# Antibody Fv variants against Tetratricopeptide TPR_4

The target is Tetratricopeptide TPR_4, from the Bacteroidota/Chlorobiota group: MDRLEQLLQFYREDPDDAFTRFALAQEYWKRGEVAQALHFFEELVRDHPDYVGTYYHLARLYRELGRTEDAVRTYRQGIEVARRVGDVKSLAELQDALMALELGEA

The starting Fv, numbered sequentially along its heavy (H:) and light (L:) chains: VH: QVQLVQSGAEVKKPGASVKVSCKASGYSELLNAIHWVRQAPGQGLEWMGWINMGNGDSNYAQKVQGRVTMTADTSTSTAYMDLRSLRSDDTAVYYCARPPFGDLGSVWGQGTTVTVSS VL: DIVMTQTPLSLSVTPGQPASISCKSSQSLVLIADMTPLYWYLQKPGQPPQLLIYEVSNRVSGVPDRFSGSGSGTDFTLKISRVEAEDVGIYYCMQQLEEPRTFGQGTKVEIK

Predicted structure:
Amino acid sequence: MDRLEQLLQFYREDPDDAFTRFALAQEYWKRGEVAQALHFFEELVRDHPDYVGTYYHLARLYRELGRTEDAVRTYRQGIEVARRVGDVKSLAELQDALMALELGEA
Amino acid sequence: QVQLVQSGAEVKKPGASVKVSCKASGYSELLNAIHWVRQAPGQGLEWMGWINMGNGDSNYAQKVQGRVTMTADTSTSTAYMDLRSLRSDDTAVYYCARPPFGDLGSVWGQGTTVTVSS
Amino acid sequence: DIVMTQTPLSLSVTPGQPASISCKSSQSLVLIADMTPLYWYLQKPGQPPQLLIYEVSNRVSGVPDRFSGSGSGTDFTLKISRVEAEDVGIYYCMQQLEEPRTFGQGTKVEIK
């Protein structure tokens, strides 16, 4: 069974599940379906703002699209969330990514 | 601004192979996937599959599964489509493309004509 | 596979008159409530396809406002309010919901 087809079936059965939306975003992105990936990540920020994994990947996607201001804002939002929920690993990864972007290593 | 530039036209005999290149330049090479689409003379568009430039993952349309290999060379930002065991009905223009994304539109190579004849 | 069916397959239009092209999918293309990955391309003679409309109704930058897309679910329409000579070519709808990506058969638009 095709992985995208399987994930879409899971999504239709439980559209509000954060993990399924996240997996769909990554699967679409892997396939070059950037618009779909972006929609699911942005939905996650709106509907599941404390799903910390979203922010790193969404900011990377914005950076790759040349949307540098959106990328910076997203990294900063993720840092605030990671601090609030106590996710030390995500906090470090987001801080390193923001620093690299601001130094022009994008 | 992204450009996709493809290799030149090919004439092949049945049973041979063809390898078409697609060099990406400009905008982000990190957008990851190149899709391949072909168009037989006087006919519509047929999706063939994609190659992820970053990690080498691929997926192929069932019709060409087993005869096609898609690869990438990240050092030259070039994708390749290798179609083997050619038949006369593989005669087509082969396009590489990056998927549409909103106002950025889509980006298509200029096309590579492959003619398979005895 | 999602089958995309276009009608008509050929359309001969007097310059300045409207044209309408229908595209029907074999299943709903709705991905999320406000996202339907349905696209319209124009392929002019001797050229690769070019994107006109993304996500049902949004014009790509630079596409004239005489082009409009509409529809939902399984039924979609591309309209050209006043056909001009440069609009000649073959129009395709395409879905990006799942793989294989599939195109309609094409609608050839020509001037009579």

All structures and binding outcomes here come from a model's prediction of each variant's interface, and none is measured.

## Mutant 1

Problem: What happens when H:F101→I trades an aromatic ring in CDR-H3 for a smaller, branched side chain?

Solution: The mutant is far more likely to bind, by the model, and becomes the running best. Phenylalanine lies against target V34, A35, L38 and L65, whereas isoleucine touches only V34, and L:M35 picks up the contact with A35. The ring may crowd this patch, though the contacts alone do not explain so large a gain.

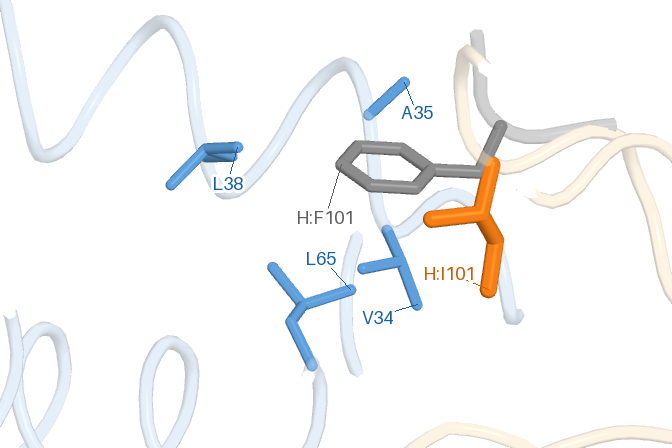
H:F101→I beside target V34, A35, L38 and L65, with the old side chain gray, the new one orange and the target's residues blue. The close-ups each come from a single predicted structure, whose polar contacts are dashed; the text follows the consensus of the predictions, so the two can differ.

## Mutant 2

Problem: H:L30→V shortens a hydrophobic side chain in CDR-H1. What does one carbon change?

Solution: The model makes binding less likely, so leucine stays. Leucine reaches target E64 and L65, while valine reaches only E64. The lost hydrophobic contact with L65 probably outweighs a new one between L:Q96 and target E33.

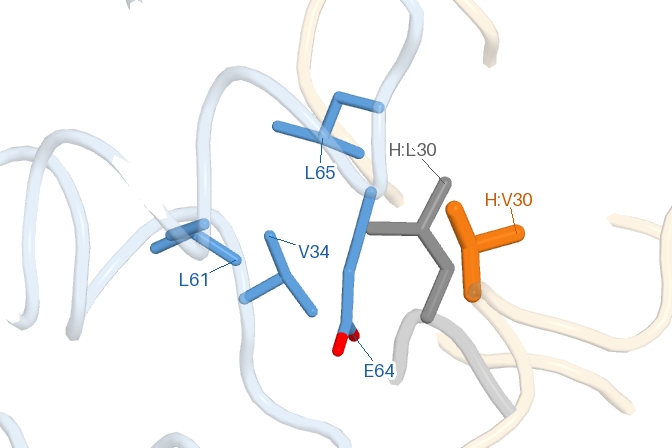
H:L30→V with target V34, L61, E64 and L65.

## Mutant 3

Problem: L:L31→I moves a branch point in CDR-L1 without changing size. How does the isomer compare?

Solution: It is predicted to be less likely to bind than the running best. Leucine fits against target Y28, Q36 and F40. Isoleucine keeps the two aromatic neighbours but loses Q36, and L:M35 parts from target A35. Shape seems to count here as well as hydrophobicity.

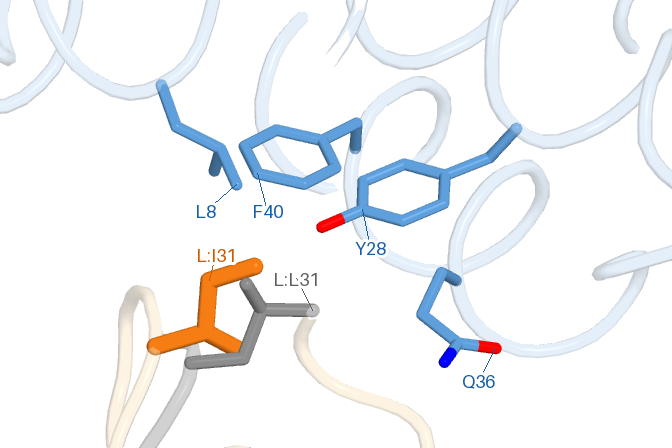
L:L31→I with target L8, Y28, Q36 and F40.

## Mutant 4

Problem: What follows when H:N52→Q / L:E99→Q lengthens an amide in CDR-H2 and removes a charge from CDR-L3?

Solution: Binding becomes less likely, by the model, and neither replacement is kept. H:N52 hydrogen-bonds to the backbone of target K30, while glutamine only grazes W29 and K30. L:Q99 exchanges a salt bridge with target R31 for hydrogen bonds to E33 and the R31 backbone.

The pose also shifts. CDR-H3 gains contact with target L65, but H:H35 loses its hydrogen bond to the R31 backbone and H:D57 its salt bridge with K30. Disruption of this polar network is a plausible cause, and either replacement could be responsible.

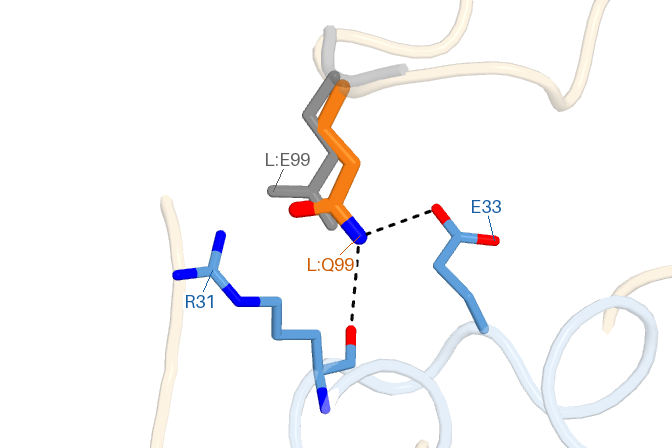
L:E99→Q with target R31 and E33, the old binder overlaid on the new pose.

## Mutant 5

Problem: L:E55→S puts a short hydroxyl side chain in place of a CDR-L2 acid. Which way does the prediction move?

Solution: This mutant is less likely to bind in the model, and the running best stands. Glutamate hydrogen-bonds to target H39, whereas serine makes no lasting contact with the target, presumably because it is too short.

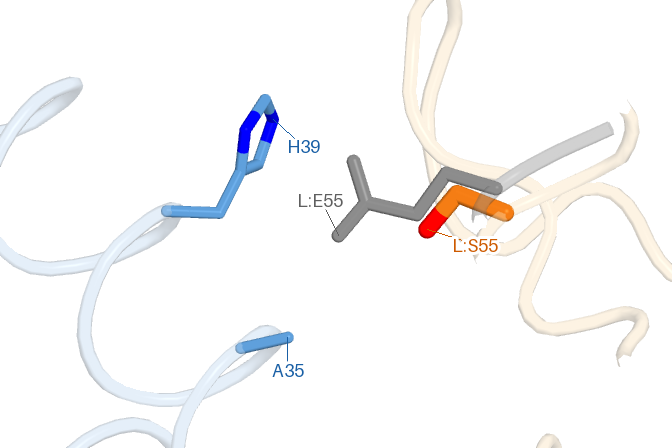
L:E55→S with target A35 and H39.

## Mutant 6

Problem: What does a large indole ring do in CDR-H2, introduced by H:N52→W?

Solution: By the model, the mutant is far less likely to bind, so asparagine stays. Asparagine hydrogen-bonds to the backbone of target K30. With tryptophan the model cannot place the binder reliably, leaving no new contacts to interpret. The ring may be too bulky to sit so near the target's main chain.

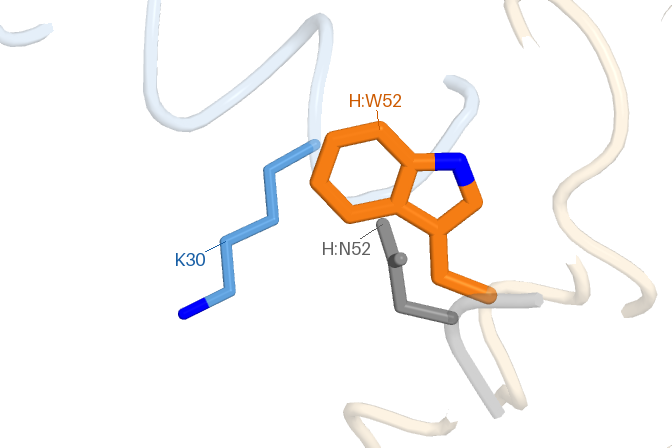
H:N52→W with target K30.

## Mutant 7

Problem: H:N32→Y / H:N52→Y turns asparagines in CDR-H1 and CDR-H2 into tyrosines. How does the pair fare?

Solution: The pair leaves the Fv less likely to bind, by the model, and is dropped. H:Y32 rests against target W29 and E64, where asparagine only brushes W29. H:Y52 touches target K30 without asparagine's hydrogen bond.

In the shifted pose, H:A33 gains a backbone hydrogen bond with K30 and H:P99 meets target R31, but H:A33, H:H35 and H:W50 all lose their contacts with R31. The added aromatic surface apparently does not repay that rearrangement.

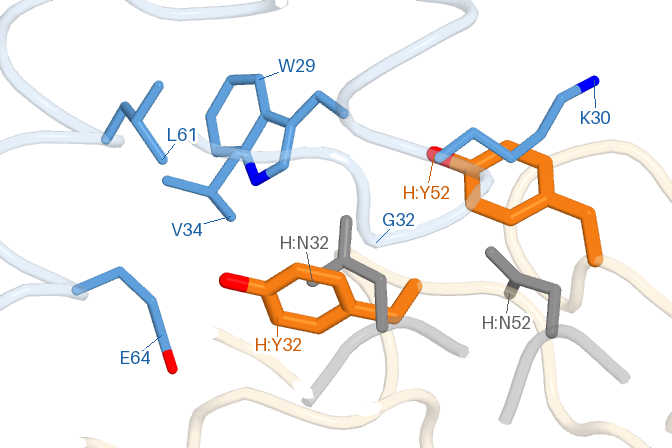
H:N32→Y / H:N52→Y with target W29, K30, G32, V34, L61 and E64.

## Mutant 8

Problem: H:I101→L / L:E55→F swaps isomers in CDR-H3 and makes a CDR-L2 position aromatic. What is the result?

Solution: Predicted binding is far less likely, and both replacements are discarded. In the running best, H:I101 touches target V34 and L:E55 hydrogen-bonds to target H39. The mutant has no dependable modelled arrangement. Phenylalanine cannot make glutamate's hydrogen bond, which may contribute, but its effect cannot be separated from leucine's.

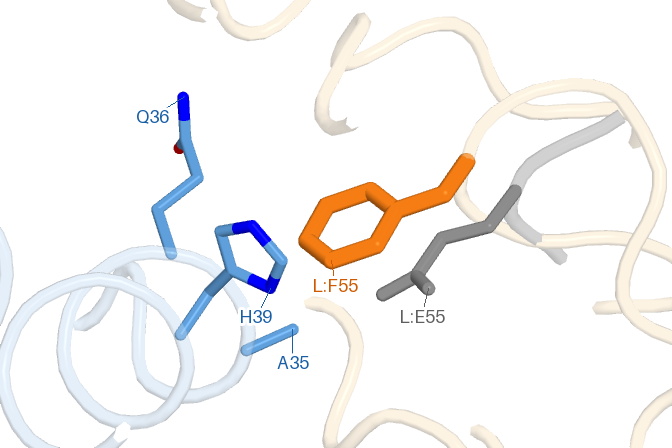
L:E55→F with target A35, Q36 and H39.

## Mutant 9

Problem: L:I32→T keeps a branched side chain in CDR-L1 but makes it smaller and polar. What would you expect?

Solution: The model finds this mutant far more likely to bind, and L:T32 joins H:I101 in the running best. Isoleucine contacts target H39, F40 and E43. Threonine nestles against Y11, H39 and F40 and hydrogen-bonds to H39, while L:E55 gives up its own bond to that histidine. Threonine probably suits this spot because it offers both a methyl group for the rings and a hydroxyl for the histidine.

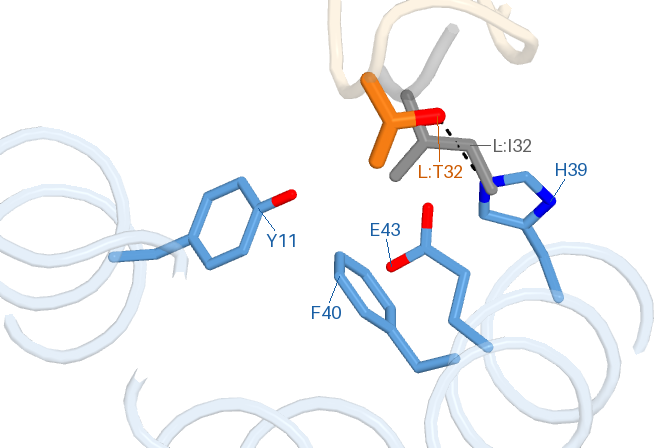
L:I32→T with target Y11, H39, F40 and E43.

## Mutant 10

Problem: What comes of H:H35→K / L:L31→Q, which places a positive charge in CDR-H1 and an amide in CDR-L1?

Solution: The Fv is far less likely to bind, by the model, and the running best is unchanged. H:K35 forms a salt bridge with target E33 in place of histidine's hydrogen bond to the R31 backbone. L:Q31 hydrogen-bonds to target Y28 and Q36, which leucine lies against, and still touches F40.

Elsewhere, H:N59 gains a hydrogen bond to target D2, but L:L97 loses its backbone bond to Y28, and H:L31 and H:I101 both leave V34. The new polar pairings may not cover the cost of shedding water and losing hydrophobic contact.

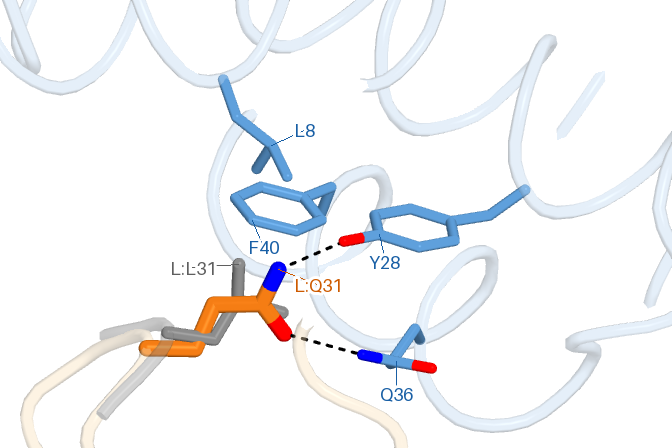
L:L31→Q with target L8, Y28, Q36 and F40.

## Mutant 11

Problem: L:Q96→E / L:R101→H makes CDR-L3 more negative. How does that play out beside target E33?

Solution: Binding is more likely, according to the model, and both replacements enter the running best. L:E96 keeps the hydrogen bond from its backbone to target Q36 but brings a like charge near E33. L:H101 hydrogen-bonds to E33 where arginine forms a salt bridge.

These local changes do not explain the gain. It may arise in the heavy chain, where H:L30 gains target L65 and H:N32 settles against W29 and bonds to its backbone, although some contacts with K30, G32 and V34 disappear. Neither replacement can take the credit alone.

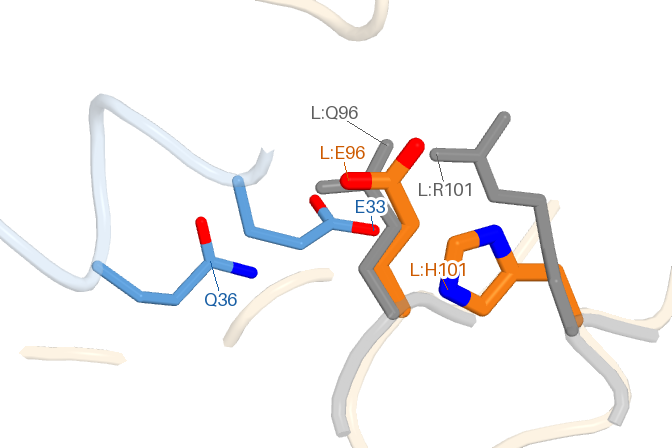
L:Q96→E / L:R101→H with target E33 and Q36.

## Mutant 12

Problem: L:D34→Q / L:M35→A neutralizes one CDR-L1 residue and trims its neighbour. What is the net effect?

Solution: The model rates the mutant less likely to bind, so it is set aside. Glutamine removes a like charge near target E43 but only skims H39. Methionine spans target A35, Q36 and H39, while alanine reaches just H39. L:T32 also loses its hold on H39, and L:E96 its backbone bond to Q36. Any relief of repulsion seems smaller than these losses.

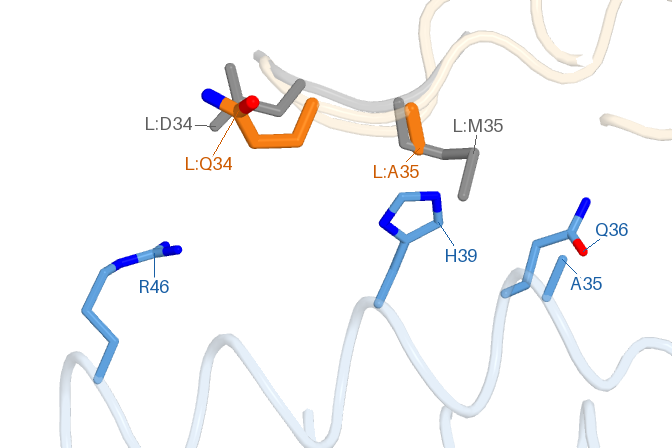
L:D34→Q / L:M35→A with target A35, Q36, H39 and R46.

## Mutant 13

Problem: What happens when L:E96→M replaces the acid beside target E33 with an uncharged side chain?

Solution: The mutant is about as likely to bind, by the model, and the running best keeps glutamate. Methionine lies against E33 and preserves the backbone hydrogen bond to target Q36. L:H101 gains packing with E33, while H:N32 loses packing with target W29. The backbone bond, shared by glutamine, glutamate and methionine, may matter more here than charge.

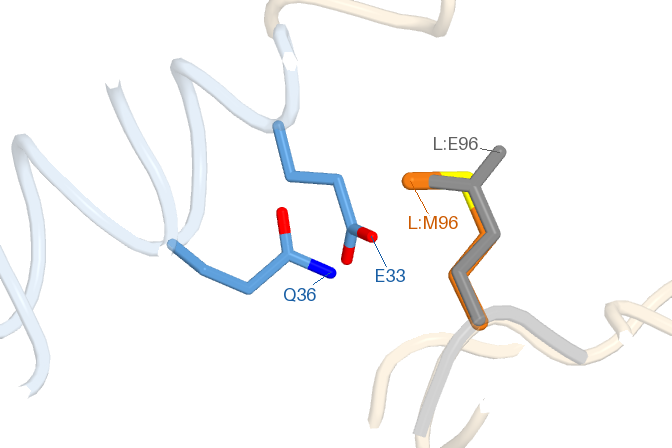
L:E96→M with target E33 and Q36.

## Mutant 14

Problem: H:L31→F / L:T32→S adds a ring to CDR-H1 and takes a methyl group from CDR-L1. Where does that leave the Fv?

Solution: Its predicted likelihood of binding is essentially unchanged, and neither replacement is carried forward. H:F31 makes glancing contact with target W29, V34 and E64, where leucine has no consistent partner. L:S32 loses threonine's packing but retains the hydrogen bond to target H39. H:N32 also lets go of W29, and L:M35 of Q36. The hydroxyl may be threonine's most useful feature, though the two replacements could be offsetting each other.

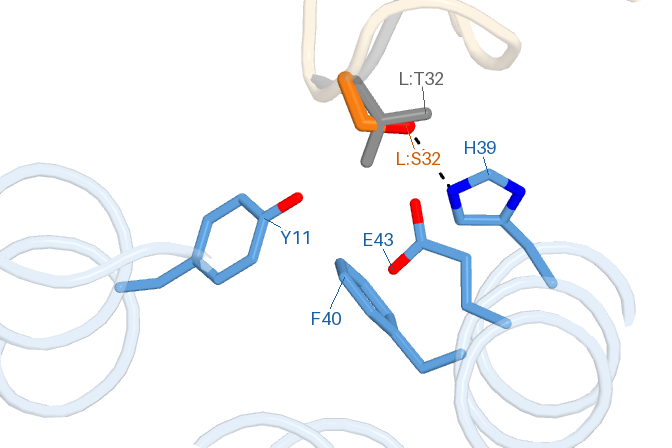
L:T32→S with target Y11, H39, F40 and E43.

## Mutant 15

Problem: H:N52→D keeps the side chain's size and sets a negative charge near target K30. How does the acid compare with the amide?

Solution: With aspartate, the model considers the Fv less likely to bind, so asparagine remains. The hydrogen bond to the K30 backbone disappears, and aspartate hardly meets the lysine, forming no salt bridge. A likely reason is that asparagine donates a hydrogen bond to a backbone carbonyl, which a carboxylate cannot do.

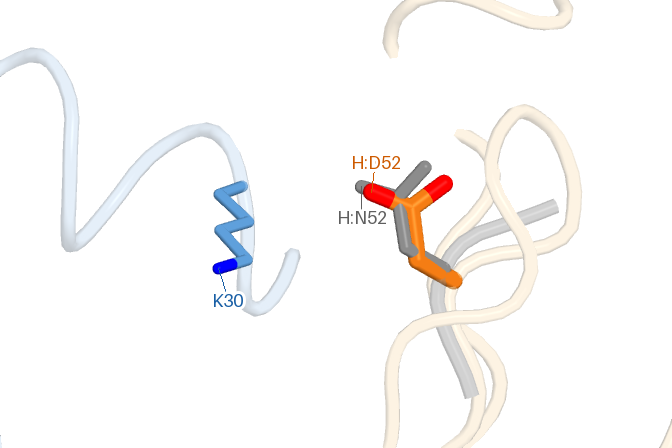
H:N52→D with target K30.

## What the predictions favor

The best design overall carries H:F101→I / L:I32→T / L:Q96→E / L:R101→H and is far more likely to bind than the start, by the model.

Its sequence is: VH: QVQLVQSGAEVKKPGASVKVSCKASGYSELLNAIHWVRQAPGQGLEWMGWINMGNGDSNYAQKVQGRVTMTADTSTSTAYMDLRSLRSDDTAVYYCARPPIGDLGSVWGQGTTVTVSS VL: DIVMTQTPLSLSVTPGQPASISCKSSQSLVLTADMTPLYWYLQKPGQPPQLLIYEVSNRVSGVPDRFSGSGSGTDFTLKISRVEAEDVGIYYCMQELEEPHTFGQGTKVEIK

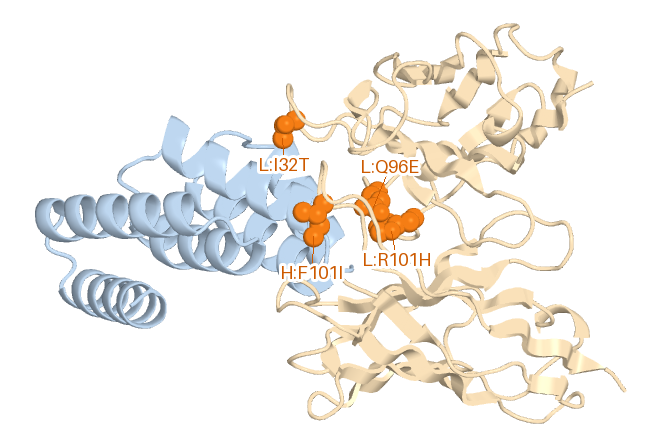
The final complex, with the target pale blue, the binder pale orange and the side chains that differ from the start as orange spheres.

Along target W29 to E33, the predictions favor precisely placed polar groups. H:N32, H:N52 and H:H35 bond to the backbone of W29, K30 and R31, while H:D57 and L:E99 form salt bridges with K30 and R31. Every mutant that makes H:N52 longer, aromatic or acidic fares worse, alone or in a pair. Beside E33, L:E96 and L:H101 are favored together, with methionine an equal substitute for the glutamate.

Around target Y28, Q36, H39 and F40, they favor leucine at L:31 and a small hydroxyl side chain at L:32 that can bond to H39. A long hydrophobic side chain at L:35 probably helps too. On the heavy chain, they prefer isoleucine to phenylalanine at H:101, against target V34, and leucine to valine at H:30, against E64 and L65.

The predictions argue against shortening or reshaping these leucines, and against adding rings or salt bridges at the expense of hydrogen bonds to the target's backbone.